Editing a nanobody against a Vibrio MarR family regulator

The target was a DNA-binding transcriptional regulator of the MarR family from Vibrio.

Target sequence: MKSSSIERHIAHLSQCLRETITTQMAKQHISLSFFQGLILLHIGEFERCTAHDLVVQTKKDKAQITRLVNELIELKMVVREKSQQDKRQSLLSLTDEGIVLFAQIKQLRAEIKQQMTQGLSDGQQQQLQQWLGVMERNLSH

Starting nanobody, numbered sequentially along the chain: QVQLVESGGGLVQVGGSLRLSCVVSGSNFSIYDVGWYRQAPGKRREMVADITFKGIADYAGSVKGRFTISRDNAKKTSYLQMNNVKPEDTGVYYCRLIGRNGYWGQGTQVTVSS

Co-folded model of the target and the binder:
Amino acid sequence: MKSSSIERHIAHLSQCLRETITTQMAKQHISLSFFQGLILLHIGEFERCTAHDLVVQTKKDKAQITRLVNELIELKMVVREKSQQDKRQSLLSLTDEGIVLFAQIKQLRAEIKQQMTQGLSDGQQQQLQQWLGVMERNLSH
Amino acid sequence: QVQLVESGGGLVQVGGSLRLSCVVSGSNFSIYDVGWYRQAPGKRREMVADITFKGIADYAGSVKGRFTISRDNAKKTSYLQMNNVKPEDTGVYYCRLIGRNGYWGQGTQVTVSS
């Protein structure tokens, strides 16, 4: 059968990936939404993370970021701390419980990456990343 | 308190090999992902490789196929095997427990010479 356009393939793959991650989180009893998990990942990966960093990294608006961060704080996964460098600035960091979930989510995403790239060589994966990067730059001006 | 100590750096010829070690104390090592980063003079610190707490590795494109990250939870240690090194691999190599601010080692220098 003739495949759909590149744009439609990317949209379908994105939805499939989101559903797969959400299903695996549920199977591992991680009771976070997909976007809560994504924010948790950025906070853990980003040294000295602020809410502004999350806006820049996720391209979500400030109100949405504020809501997701507050939800994670209520769940005791994230805390706000004052920056020693700039006391007007709040840093986001993971609690001990947040670290455990962060590591579990990173692990399941790494497993999904291995699964979804089966049949692609390292060179093909590198080329695909380059092509996706070109398309992202064309749309992100 | 958590301490990370890198070792194994030094002078290596182009095409040679080095093995870096990162020994961690004062933490529950097994719950953390571990990252290796490097910083060349005048440049930003960049990720080289990371490994999940269950052992799935990922690499920057510039080192994939040449470097191998591993971990030994019993010894609270991560290793970075550097093979076929190039001049651009020169820099200070740091390990990090990913997810916590300030959980970095002090670094070990790697210098690649021709």

All structures and binding outcomes here are predictions from modeled complexes, not measurements.

The first step, F53L in the nanobody's CDR2, increased predicted affinity. Phenylalanine had rested against the target's A103 and Q107, whereas leucine touched only A103. In CDR3, N101 also came to lie against target E47. The aromatic ring was evidently dispensable, and a smaller side chain may have fitted this helical surface more easily. F53L was carried forward.

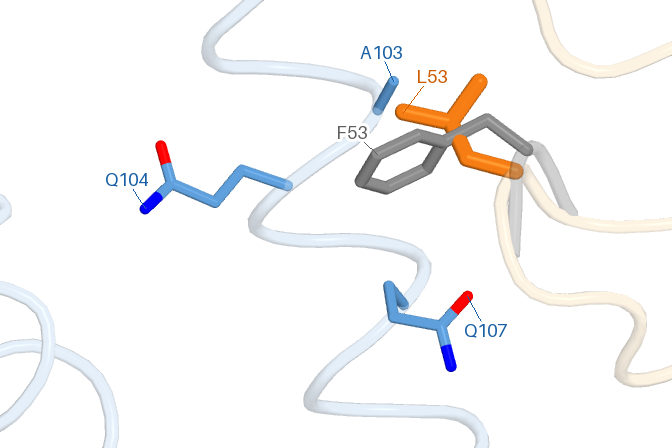
F53L beside target A103, Q104 and Q107, with the old side chain in gray, the new one in orange and target residues in blue. Dashes in these pictures mark polar contacts in a single prediction; the text goes by what most predictions agree on, which may be fewer bonds.

Next came G102L in CDR3, which was computed to be highly unfavorable. The glycine backbone had hydrogen bonded to target E47, but leucine found no stable partner. The nanobody's R96 also lost its salt bridge to E47 and its hydrogen bond to the target backbone at E45. Glycine allows backbone shapes that other residues resist, so leucine probably distorted the loop. G102 stayed.

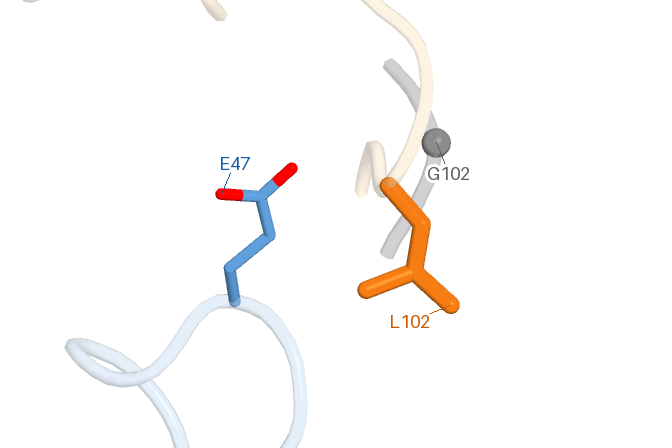
G102L shown with target E47.

With I56L in CDR2, predicted affinity decreased. Isoleucine had lain against target A110, E111 and Q114, and leucine no longer reached Q114. The two residues are equally large but branch at different carbons, which may have cost some fit along the helix. The edit was set aside.

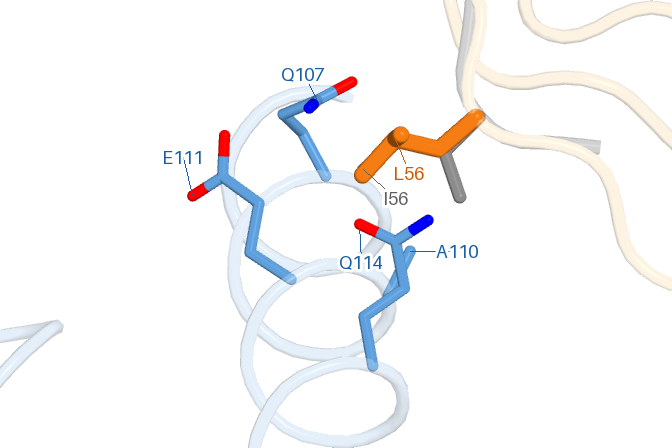
I56L alongside target Q107, A110, E111 and Q114.

The following step combined L53F and K54R in CDR2 with I98E in CDR3, and it ranked far lower than the best design so far. The complex could not be modeled reliably. Previously, L53 had touched target A103, K54 had contacted Q107, and I98 had leaned on F102. Restoring phenylalanine undid the earlier gain, and glutamate would seem a poor partner for the nonpolar F102, but the share of each edit was unknown. All were discarded.

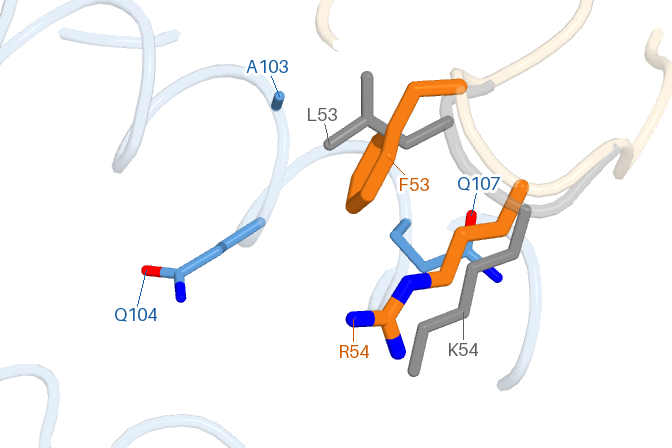
L53F and K54R near target A103, Q104 and Q107.

Pairing D33A in CDR1 with I56L increased predicted affinity. Alanine sat against target K106 as aspartate had, and the nanobody's T52 now touched that lysine too. L56 again contacted A110 and E111 but not Q114. Since I56L alone had ranked lower in the same background, the gain pointed to D33A. Removing an acid beside a lysine may seem odd, but D33 had formed no salt bridge in the best design so far, and alanine presumably gave contact without the cost of shielding a charge from water. Both edits were kept.

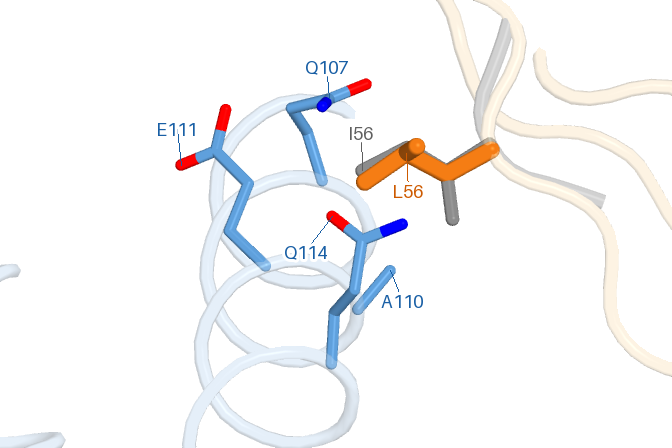
I56L with target Q107, A110, E111 and Q114.

L53P left predicted affinity essentially unchanged. Proline touched target A103 just as leucine had, although the nanobody's K54 lost its backbone hydrogen bond to Q107 and L56 slipped away from E111. Together with F53L, this suggested that a compact nonpolar residue was enough at position 53. The best design so far retained leucine.

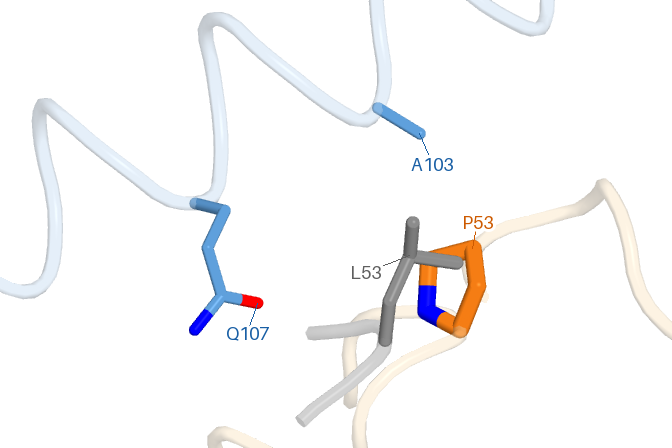
L53P next to target A103 and Q107.

A step joining D50L and K54H in CDR2 with I98L in CDR3 was predicted to be very harmful. It yielded no trustworthy binding geometry. Beforehand, D50 had formed a salt bridge with target K106, K54 had contacted Q107, and I98 had rested on E45 and F102. Leucine at position 50 could not pair with the lysine's charge, a plausible cause, though this step did not separate the edits. The variant was dropped.

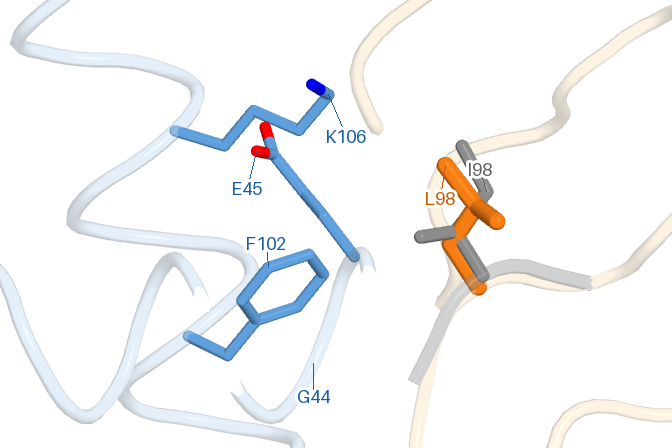
I98L with target G44, E45, F102 and K106, the variant overlaid on the earlier design's pose.

L53P and A57P in CDR2, made together with I98L, ranked higher. P53 stayed on target A103, L98 kept isoleucine's contacts with E45 and F102, and position 57 had no lasting contact before or after. Nearby, the nanobody's L56 reached Q107 and G99 gained a backbone hydrogen bond to target L94, while the hydrogen bonds from K54 to Q107 and from R96 to G44 disappeared.

Because L53P alone had been neutral, the gain may have come from P57 stiffening CDR2, from L98 reseating CDR3, or from the combination. The result also made I98L an unlikely sole cause of the preceding drop. This variant became the best design so far.

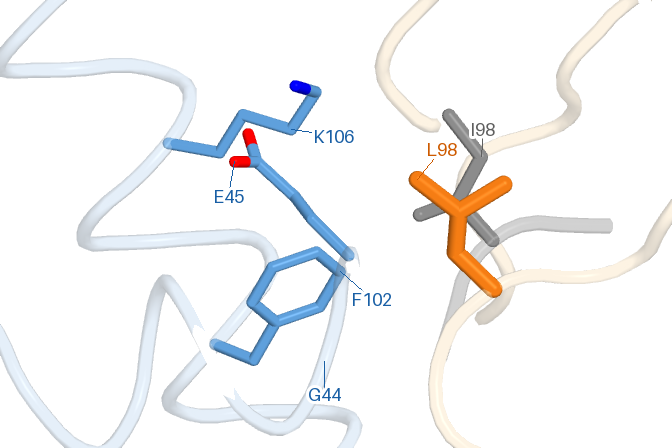
I98L among target G44, E45, F102 and K106.

Predicted affinity fell with N101D in CDR3. Asparagine had hydrogen bonded to the target backbone at R48 and L92, and to E81. Aspartate held on to R48 but lost the bonds to L92 and E81, and it placed a negative charge close to E47. An amide can donate hydrogen bonds whereas a charged carboxylate only accepts them, so both lost donation and repulsion probably counted. N101 was retained.

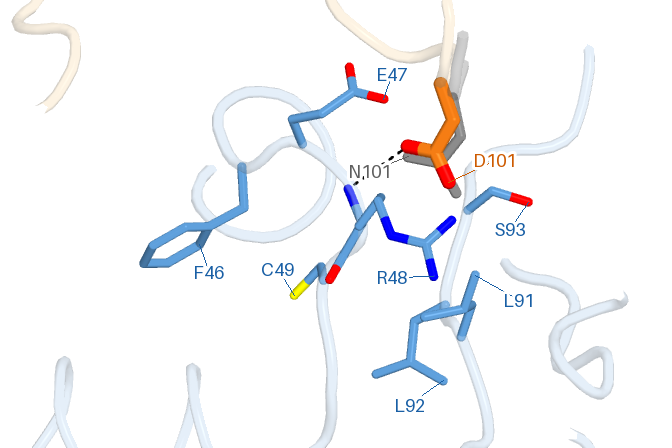
N101D surrounded by target F46, E47, R48, C49, L91, L92 and S93.

G99M, also in CDR3, ranked far lower. Glycine had made backbone-to-backbone hydrogen bonds with target G44 and L94, and with methionine no dependable complex emerged. Such bonds require the chains to approach closely, so there was probably no room for a side chain, or the loop needed a shape that only glycine adopts easily. The edit was rejected.

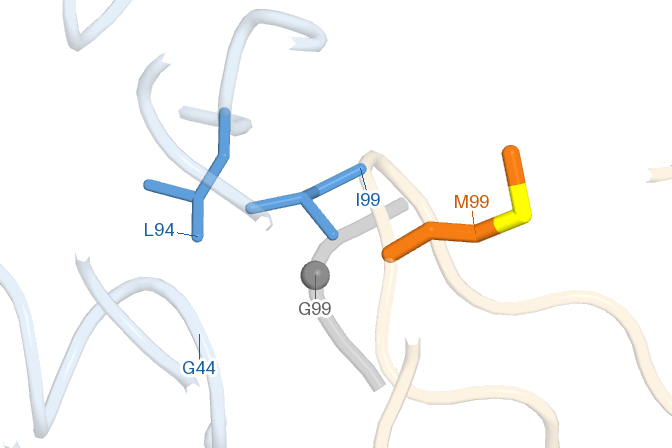
G99M with target G44, L94 and I99, the variant superimposed on the earlier design's pose.

The CDR2 edits D50G, T52V and D58E together caused a large decrease in predicted affinity. The variant's placement on the target was uncertain. D50 had been salt bridged to target K106 and D58 to K113, while T52 had touched K106 and hydrogen bonded to Q107. Glycine removed a charge, valine removed a hydroxyl, and glutamate kept its charge but extended its reach. Any of these could have disturbed the polar pairing along the helix, and none was kept.

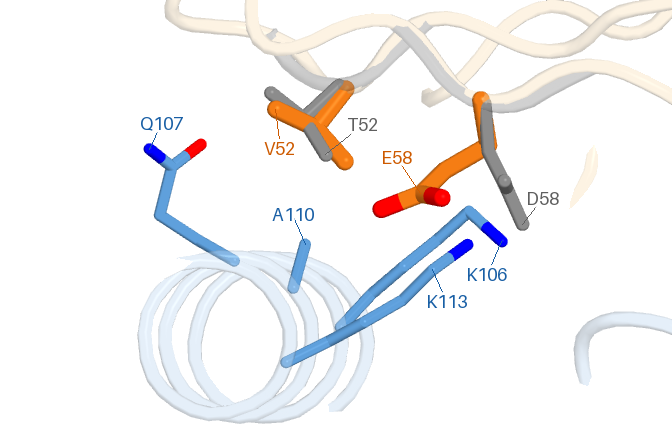
T52V and D58E with target K106, Q107, A110 and K113, the variant laid over the earlier design's pose.

Changing consecutive CDR3 residues with L98F, G99L and R100N was computed to be strongly unfavorable. No convincing complex was obtained. In the best design so far, L98 lay on target E45 and F102, G99 bonded to G44 and L94, and R100 formed a salt bridge with D96 while bonding to the L94 backbone and touching I99. Given the G99M result, losing the glycine might have been enough, so little could be inferred about the other edits. The loop stayed as it was.

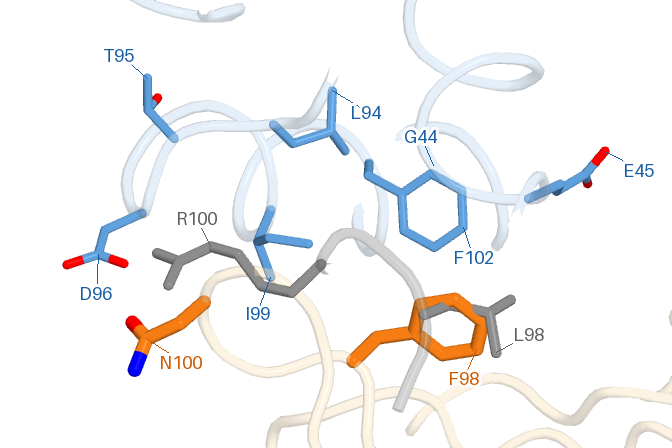
L98F and R100N near target G44, E45, L94, T95, D96, I99 and F102.

Y32I in CDR1 was predicted to be harmful. Tyrosine had rested on target I99, but isoleucine made no persistent contact, and the neighboring nanobody residue I31 lost I99 as well. The shorter, branched side chain apparently could not stand in for the broad ring over this nonpolar spot. Y32 remained.

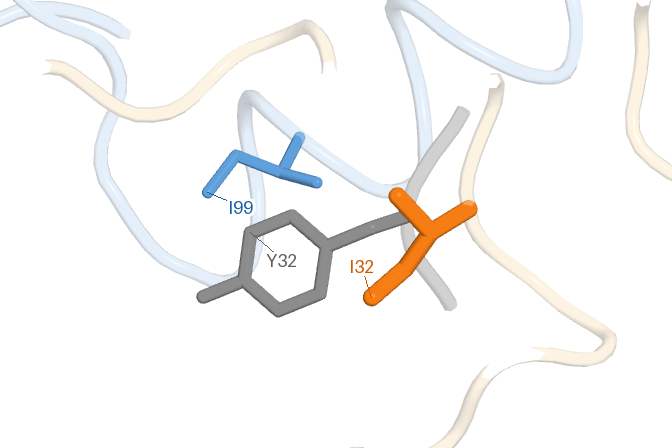
Y32I beside target I99.

K54P in CDR2 was predicted to be harmless, ranking about level with the best design so far. Proline lay against target Q107 as lysine had. The positive charge therefore seemed to contribute little, and a short ring could supply the contact. With no clear gain, lysine was kept.

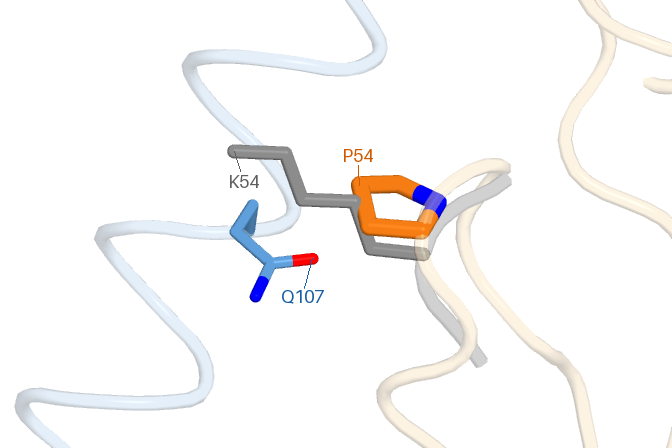
K54P next to target Q107.

Combining L56F in CDR2 with R96S and G99N in CDR3 sharply decreased predicted affinity. The model gave no credible arrangement of the partners. L56 had covered target Q107, A110 and E111, R96 had engaged the E45 backbone and the charge of E47, and G99 had bonded to G44 and L94. Serine could not form arginine's salt bridge, and the glycine was again replaced, but no edit could be singled out. The set was not adopted.

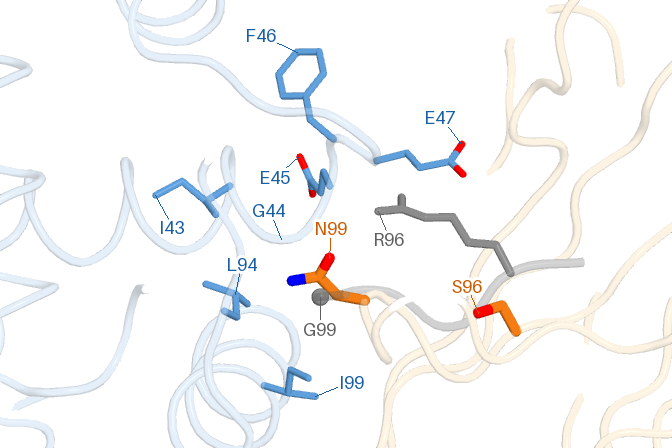
G99N and R96S with target I43, G44, E45, F46, E47, L94 and I99.

L56S with G99S ranked much lower. S56 hydrogen bonded to target Q107 but gave up leucine's packing along the helix. S99 kept the backbone bond to G44 but only touched L94, without bonding to it, and the nanobody's R100 lost its own hydrogen bond to L94. Even a small side chain at position 99 thus appeared to disturb the loop, although L56S may have shared the blame. Neither edit was carried forward.

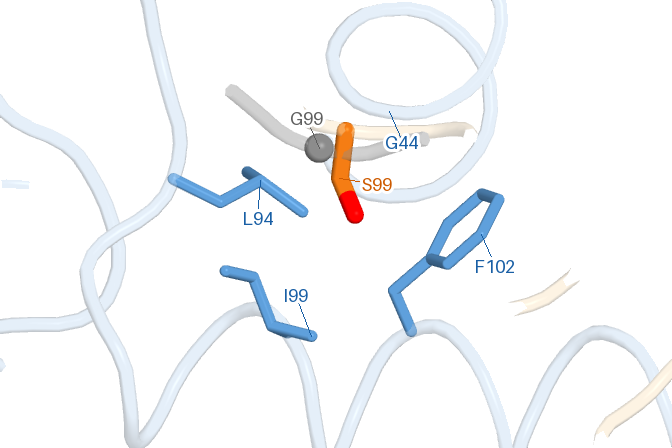
G99S with target G44, L94, I99 and F102.

The best design overall carried D33A, F53P, I56L, A57P and I98L. It ranked far higher than the starting nanobody, and its interface was modeled with confidence.

Final sequence: QVQLVESGGGLVQVGGSLRLSCVVSGSNFSIYAVGWYRQAPGKRREMVADITPKGLPDYAGSVKGRFTISRDNAKKTSYLQMNNVKPEDTGVYYCRLLGRNGYWGQGTQVTVSS

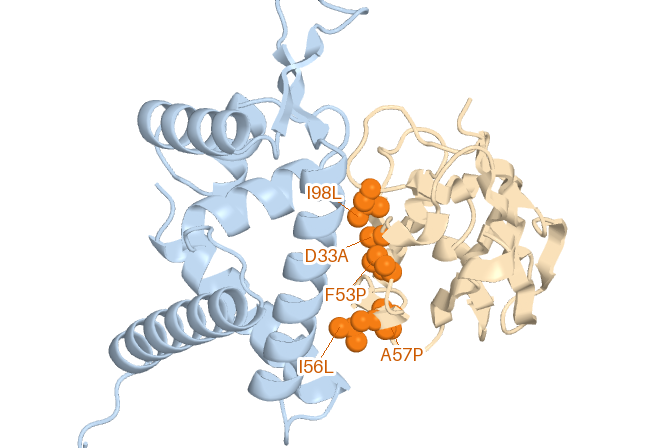
The whole final complex, with the target in pale blue, the nanobody in pale orange and side chains that differ from the start as orange spheres.

Against this target, the predictions favor a CDR3 that lies close to the backbone around G44 to R48 and L92 to L94. That calls for glycine at binder positions 99 and 102, and a neutral hydrogen bond donor such as asparagine at 101. In the model, binder R96 and R100 answer the target's acidic E47 and D96, W104 also engages E47, and L98 covers F102.

Along the target helix from I99 to K113, the predictions favor binder Y32 over I99, alanine at 33 against K106, and leucine or proline at 53 against A103. Position 56 appears to suit an aliphatic side chain over A110 and E111, with leucine offering no gain by itself. Position 54 accepts lysine or proline, and proline at 57 is compatible with a high ranking. Binder D50, T52 and D58 pair with target K106, Q107 and K113 and seem worth preserving, although they, like R96 and R100, were only edited in combinations.

The predictions argue against side chains in place of those CDR3 glycines, a negative charge at 101 beside target E47, trading the ring at 32 for isoleucine, and stripping away the charged partners of the target's lysines and acids.